Designing a minibinder against terminase

The target is terminase, with this sequence: MTKSKYKNLILEQLLALKIYESSYDHVIESLAAILEQRDKTFREFKKSGGKSVIEYTNKGGSTNMTKNPLLGMWDELNKTALAYWRELGLTPSSYKKITGEGAKKEIKKKGLAAALAEIER

The starting binder is: SRNYSALILQMPDVDALIEFVREVARRDREVARQILATAEKLGPDLHGADPEEYEELIAAIRRIT

Folding the sequences together gives this model.
């Protein structure tokens, strides 16, 4: 899936949830690029044999198991992508079950109410 | 019918998606079926899959739902 296709899917989701703002454009761009690279890294991992642990034989003839470097790159891309998904409000972050309607947004009116409460005792 | 594209795309790989759908189906099979419908709409290049990997993913999710 291309970066452009990812951008469109992310934008469609934000518009459908009515949480799109132009201030998110840089985050959308970055996330789409990361997801494209994640998919490319996964394809390279599959082409290399798809093994999460690979054999390495040292000069002394001992064979050891080591983590596939492509898996490490893929893990890092997924972690970074998750941070951007959270920034867009598209994760069920504090959400424990799918039927709970996803993350809910509060109106910023709480800021004023909270300030007034702090003044009173 | 809710669009689950973001949740599907957040899954790190095919196996994680299958496990996620399995857990959802234990709680609400109809939601799991909606996730399946969204995965089918996203198309065969989901998570960078080739056609065989995509068919296996969809078949696995169908068995759960």
């Amino acid at each position: 899936m291309t970066k452009s296709k990812y951008k469109n899917l992310i934008l469609e989701q934000l518009l459908a949830l009515k949480i799109y703002e132009s201030s998110y454009d840089h985050v959308i761009e970055s996330l789409a690029a990361i997801l494209e690279q994640r998919d490319k890294t996964f394809r390279e991992f599959k082409k290399s044999g798809g093994k999460s642990v690979i054999e390495y034989t040292n000069k002394g003839g001992s064979t050891n198991m080591t983590k596939n470097p492509l898996l490490g790159m893929w893990d890092e891309l997924n972690k970074t992508a998750l941070a951007y998904w959270r920034e867009l409000g598209l994760t069920p972050s504090s959400y424990k079950k799918i039927t709970g309607e996803g993350a809910k947004k509060e109106i910023k009116k709480k800021g004023l109410a909270a300030a007034l409460a702090e003044i009173e005792r | 019918s809710r669009n689950y594209s973001a949740l599907i795309l957040q899954m790190p790989d095919v196996d994680a998606l299958i496990e996620f759908v399995r857990e959802v189906a234990r709680r609400d099979r109809e939601v799991a079926r909606q996730i399946l419908a969204t995965a089918e709409k996203l198309g065969p290049d989901l998570h960078g899959a080739d056609p065989e990997e995509y068919e296996e993913l969809i078949a696995a999710i169908r068995r759960i739902t």

All structures and binding effects here are computed estimates that only experiments could confirm.

Binder S5, in the first helix, only grazes target Q13. Which direction does predicted binding move with S to V at position 5? Sharply downward, and the starting design remains the incumbent, the best so far. The mutant cannot be placed reliably on the target. Valine branches close to the backbone and has no polar group, which may suit this spot beside a glutamine poorly.

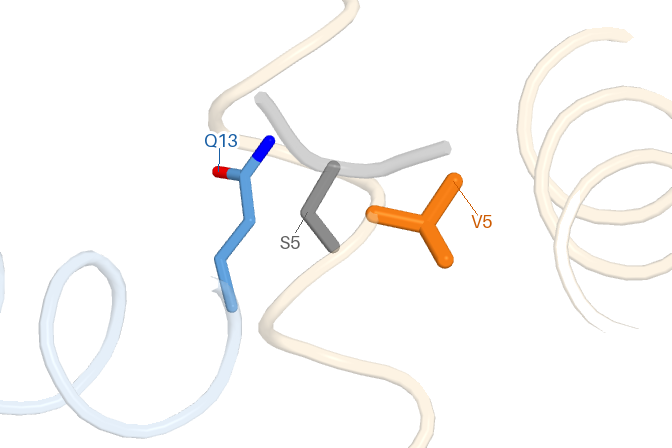
S to V at position 5 beside target Q13, with the old side chain gray, the new one orange and the target's residues blue. Throughout, dashed lines are the polar contacts of just the one model drawn; the description keeps to bonds found in a majority of the models.

Binder A6 nestles against target Q13, W85 and L90. Is the mutant with A to N at position 6 predicted to bind more strongly than the incumbent, or more weakly? More weakly, so it is dropped. N6 merely brushes Q13, and the binder shifts, losing contacts with target K5, T91 and P92. A larger, polar side chain probably fits badly against the tryptophan and leucine.

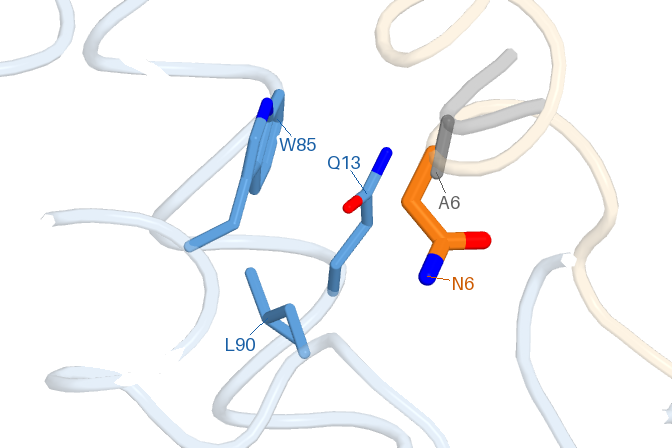
A to N at position 6, with target Q13, W85 and L90.

Binder L7 rests on target P92. Binder Q10 lies against target W85 and T91 and hydrogen-bonds to the L90 backbone, while binder D45 touches target M1 and forms a salt bridge with K5. How do L to M at position 7, Q to S at position 10 and D to E at position 45 alter predicted affinity? They lower it greatly, and none is kept. No dependable complex emerges. Serine may be too short to replace the glutamine, but the three effects cannot be separated.

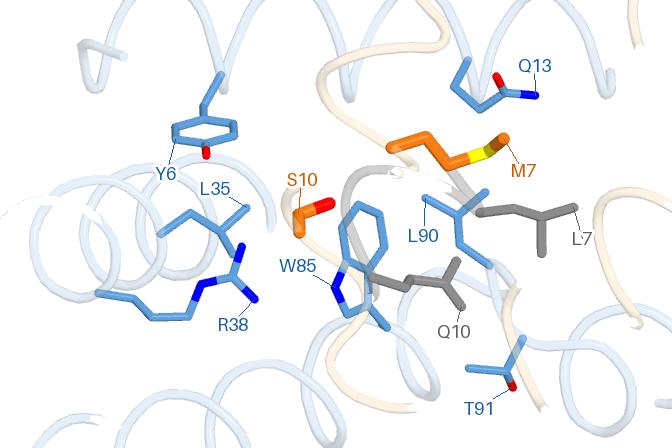
Q to S at position 10 and L to M at position 7, with target residues including W85, L90 and T91.

Binder S5 skims target Q13, binder D13 leans on target W74, and binder L46 just reaches target M1. Evaluate S to N at position 5, D to S at position 13 and L to I at position 46: better binder, worse or equivalent? Better, by prediction, and this mutant becomes the incumbent. In a shifted pose, N5 sits against target L9 and hydrogen-bonds to its backbone and to E12, with a backbone hydrogen bond to Q13 as well. S13 and I46 keep their predecessors' contacts. The new amide is thus the likeliest contributor, though it is not tested alone.

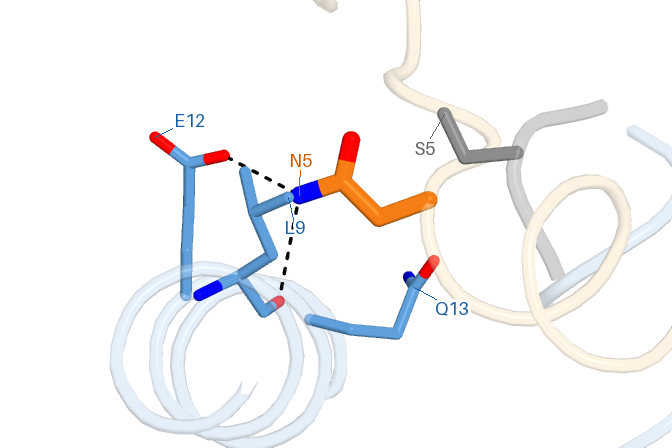
S to N at position 5, with target L9, E12 and Q13.

Binder F20 lies against target L112, and binder I46 lightly touches target M1. Which way does modelled binding move with F to H at position 20 and I to Y at position 46? Far downward, so the incumbent stands. There is no trustworthy bound structure to inspect. Histidine may be too polar for the leucine contact, or tyrosine too bulky for its loop.

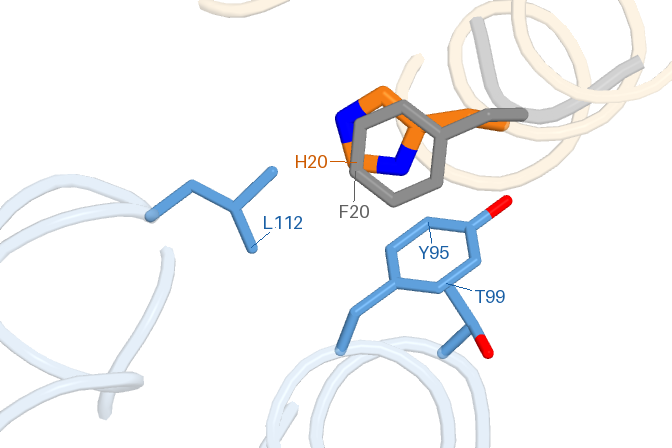
F to H at position 20, overlaid on the incumbent's pose, with target Y95, T99 and L112.

Binder H47, in a loop, makes glancing contact with target Y6, R38, D39 and F42. Which better describes the mutant with H to N at position 47, a stronger binder or a weaker one? A stronger one in the prediction, and it takes over as incumbent. N47 still makes only light contacts, now with target M1, Y6, R38 and D39. The binder resettles so that its P12 replaces its S13 against target W74, while hydrogen bonds to target M1 and K46 disappear. The smaller side chain may ease the fit, but the contacts do not clearly explain the gain.

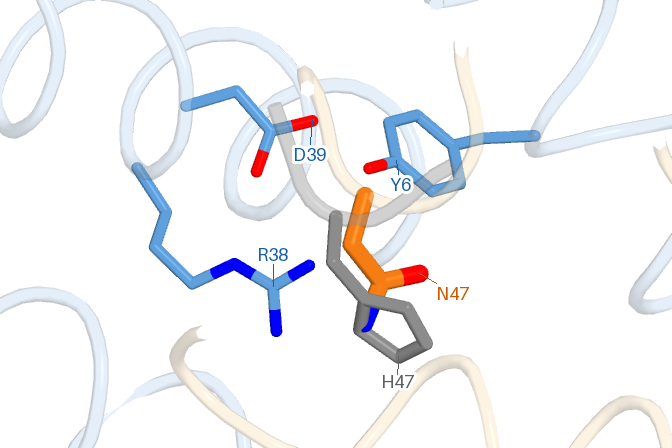
H to N at position 47, with target Y6, R38 and D39.

Binder S13 and F20 now lack any consistent contact with the target. How do S to N at position 13 and F to W at position 20 affect affinity? They are predicted to raise it, and both are carried forward. N13 settles against target F42 and W74, W20 grazes target I119, and binder G48 gains a backbone hydrogen bond to target R43 as the pose adjusts. Asparagine's longer reach toward the two aromatic rings plausibly helps, although either change could be responsible.

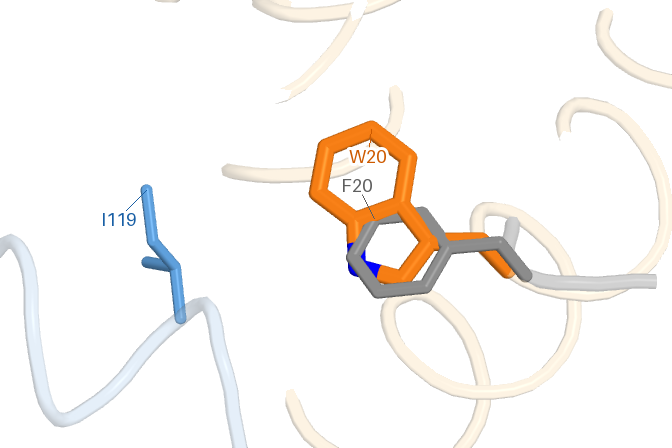
F to W at position 20, with target I119.

Binder R2 brushes target A115, while binder A6 fits against target Q13, W85 and L90 and has a backbone hydrogen bond to Q13. Evaluate R to Y at position 2 with A to F at position 6: better, worse or equivalent? Much worse in computed binding, and both are discarded. The mutant finds no convincing placement. A phenyl ring probably overfills the alanine's space, in line with the earlier asparagine result, though the tyrosine may contribute.

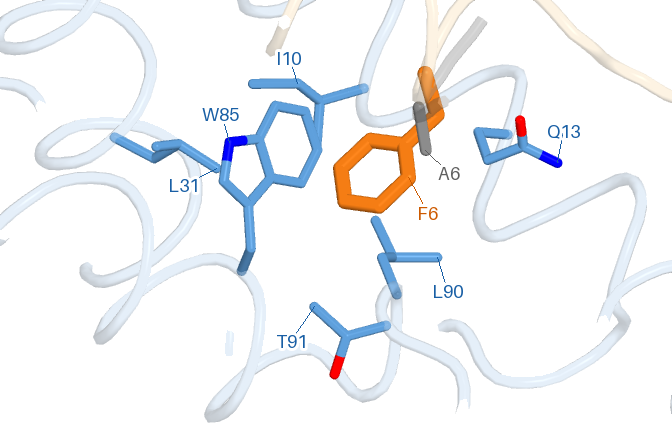
A to F at position 6, overlaid on the incumbent's pose, with target residues including Q13, W85 and L90.

Binder N5 hydrogen-bonds with target L9, E12 and Q13, binder A6 sits by target Q13, W85 and L90, and binder M11 makes a backbone hydrogen bond to target R38. Where does predicted binding go with N to S at position 5, A to V at position 6 and M to F at position 11? Steeply downward, leaving the incumbent in place. S5 scarcely reaches target L9, V6 keeps alanine's neighbors without its hydrogen bond, and F11 meets target L112 instead of R38. The shifted binder gains some contacts but loses others, including the salt bridge to target K5. Losing the hydrogen bonds along the first helix is a likely cost, though no single change is isolated.

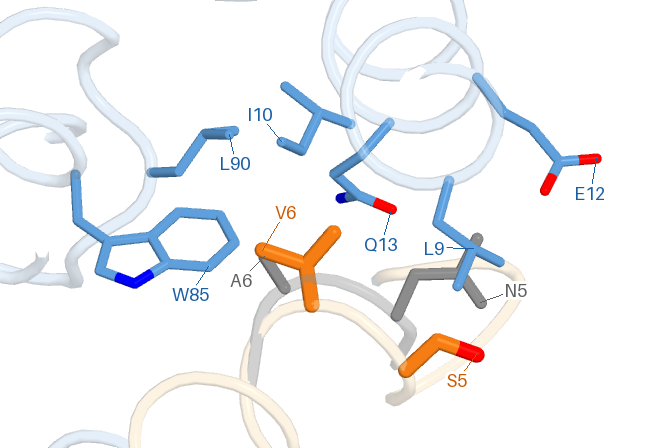
A to V at position 6 and N to S at position 5, with target L9, I10, E12, Q13, W85 and L90.

In the binder's second helix, V24 has no lasting target contact, and R27 forms a salt bridge with target E118. Do V to I at position 24 and R to Y at position 27 make a stronger binder or a weaker one? Neither; predicted binding is about equal, and the incumbent stays. I24 skims target A117, Y27 rests on target K109, and binder E53 gains packing against target K46. Either the E118 salt bridge matters little or the new contacts offset its loss.

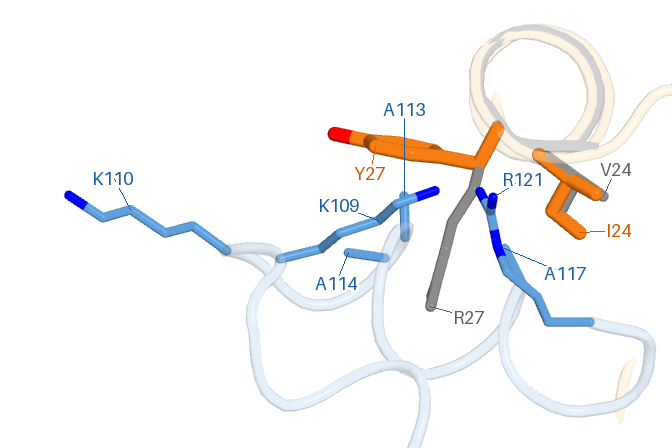
R to Y at position 27 and V to I at position 24, with the incumbent overlaid on the new pose and target residues including K109 and A117.

Binder D45 touches target M1 and pairs with the positive charge of target K5. How does D to N at position 45 alter expected affinity? It lowers it greatly, and aspartate is retained. No reliable binding arrangement is found. Asparagine is nearly the same size but neutral, so the lost attraction to K5 is the probable cause.

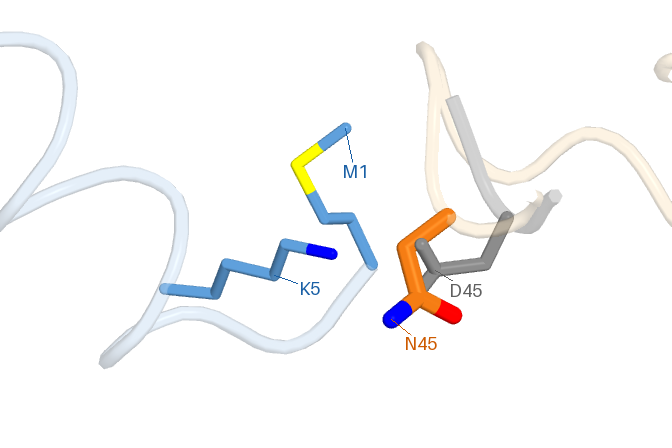
D to N at position 45, overlaid on the incumbent's pose, with target M1 and K5.

The binder's L9 is tucked against the target's Y6, L9 and W85, with a backbone hydrogen bond to target R38. Evaluate L to I at position 9: better binder, worse or equivalent? Far worse, as modelled, so it is set aside. I9 keeps the same partners, but the pose moves, and binder N5 and A6 lose hydrogen bonds to target Q13, with N5 also losing its bond to target L9. Branching nearer the backbone may nudge the helix out of position, so that the neighbors bear the cost.

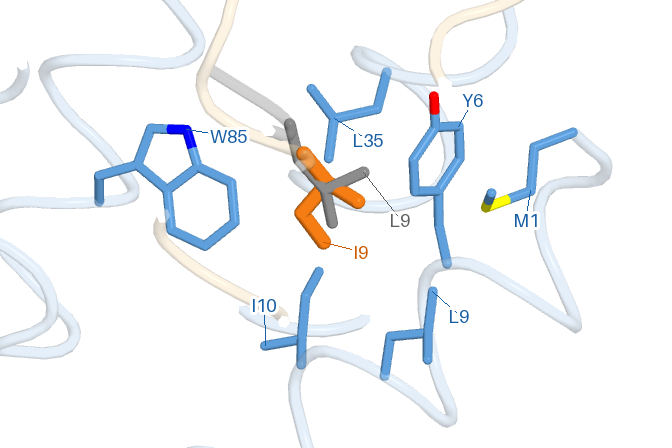
L to I at position 9, with target M1, Y6, L9, I10, L35 and W85.

The incumbent's L9 still occupies the patch formed by target Y6, L9 and W85. Is the mutant with L to S at position 9 a stronger binder or a weaker one? It is predicted to be much weaker, and leucine stays. Its position on the target is left uncertain. A small, polar serine presumably leaves this hydrophobic patch unfilled, and together with the isoleucine result this suggests that both bulk and shape matter.

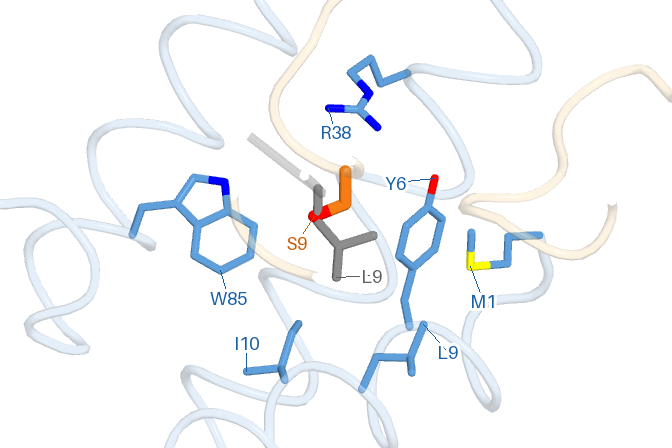
L to S at position 9, overlaid on the incumbent's pose, with target residues including Y6, L9 and W85.

Binder N3 hydrogen-bonds to target E12, has a backbone hydrogen bond to Q13, and lies against Q13 and A16. Binder N47 lightly touches target M1, Y6, R38 and D39. Which direction does computed binding move with N to H at position 3 and N to H at position 47? Strongly downward, and neither is adopted. H3 contacts target L17 and Y95 instead, H47 stays loosely engaged, and binder N5 loses its bond to the backbone of target L9. The disturbed polar contacts probably hurt, but the mutant also undoes the earlier gain at position 47.

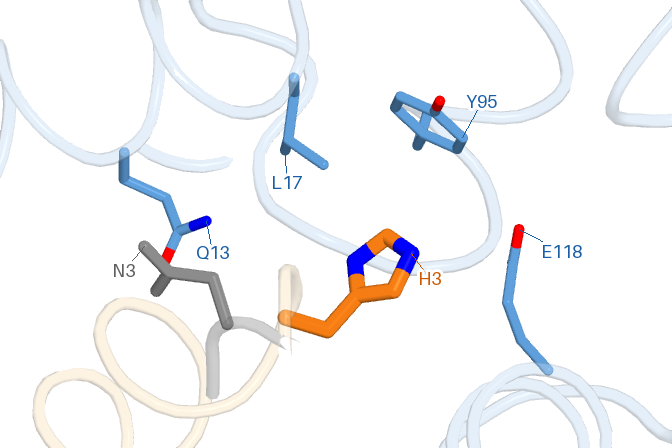
N to H at position 3, with the incumbent overlaid on the new pose and target Q13, L17, Y95 and E118.

Binder E53, in the fourth helix, forms salt bridges with target R43 and K46. What does E to M at position 53 do to predicted affinity? It lowers it severely, so glutamate is kept. The mutant yields no credible complex. Methionine offers length but no charge, and likely cannot hold these two basic residues.

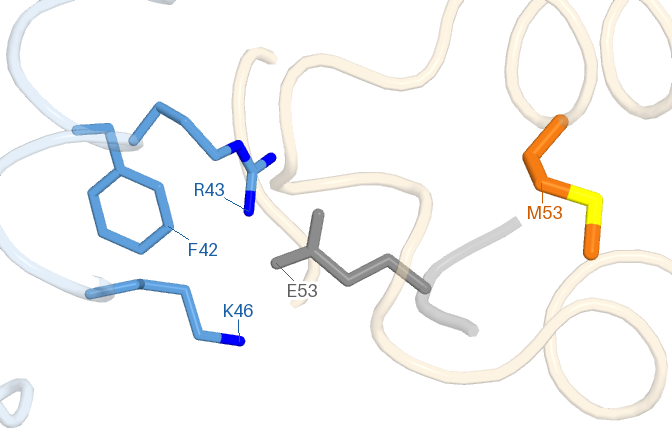
E to M at position 53, overlaid on the incumbent's pose, with target F42, R43 and K46.

Binder R27 lies along target E118 and pairs with its charge. Evaluate R to P at position 27: better, worse or equivalent? Roughly equivalent in predicted binding, and the incumbent is unchanged. P27 makes no persistent target contact, but the shifted pose adds salt bridges from binder D15 to target K46 and from binder K41 to target E12. Proline usually strains a helix, and the contacts do not show why it is tolerated here. As with tyrosine, the E118 pairing appears dispensable.

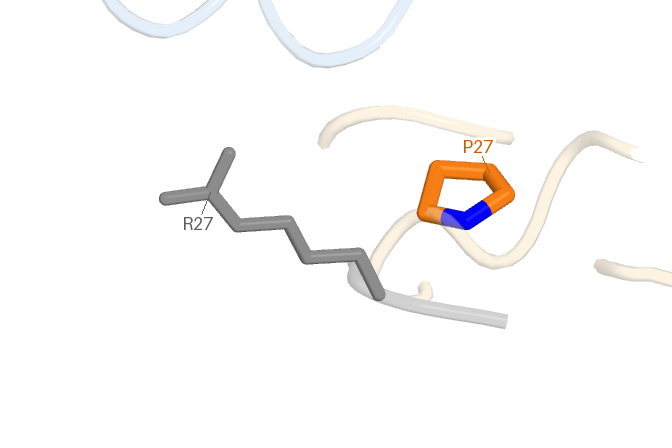
R to P at position 27, with the incumbent overlaid on the new pose.

The best design overall carries S to N at position 5, D to N at position 13, F to W at position 20, L to I at position 46 and H to N at position 47. It is predicted to bind far better than the start, with a confidently modelled interface. Its sequence is: SRNYNALILQMPNVDALIEWVREVARRDREVARQILATAEKLGPDINGADPEEYEELIAAIRRIT

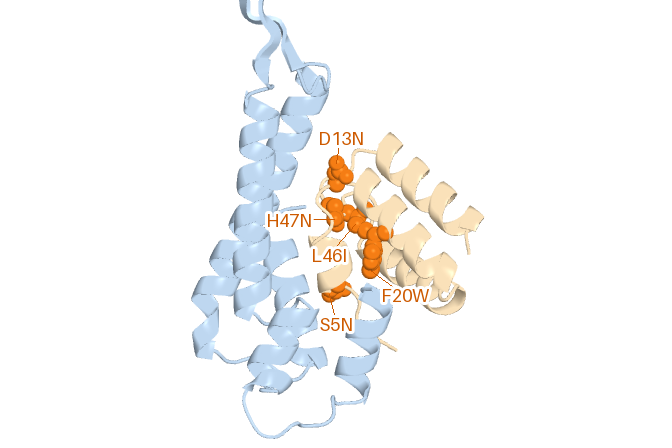
The final complex, with the target pale blue, the binder pale orange and the side chains that differ from the start as orange spheres.

The predictions favor a binder whose first helix fits closely around target W85, with a small alanine at position 6 and a leucine at position 9. Binder Q10 reaches the backbone of target L90, and asparagines at positions 3 and 5 supply hydrogen bonds around target E12 and Q13, though the support for these three residues comes from combined changes. In the following loop, binder P12 and N13 cover target W74 and its neighbors, while at position 47 asparagine is preferred to histidine.

They also favor negative charge facing the target's basic residues: binder D45 for target K5, and binder E53 for target R43 and K46. Binder D50 pairs with R43 too, but is untested. Position 27 is tolerant, so not every salt bridge appears to count equally. The changes to avoid, by these estimates, are valine at position 5, larger side chains at position 6, a beta-branched or small polar residue at position 9, and loss of the charge at position 45 or 53.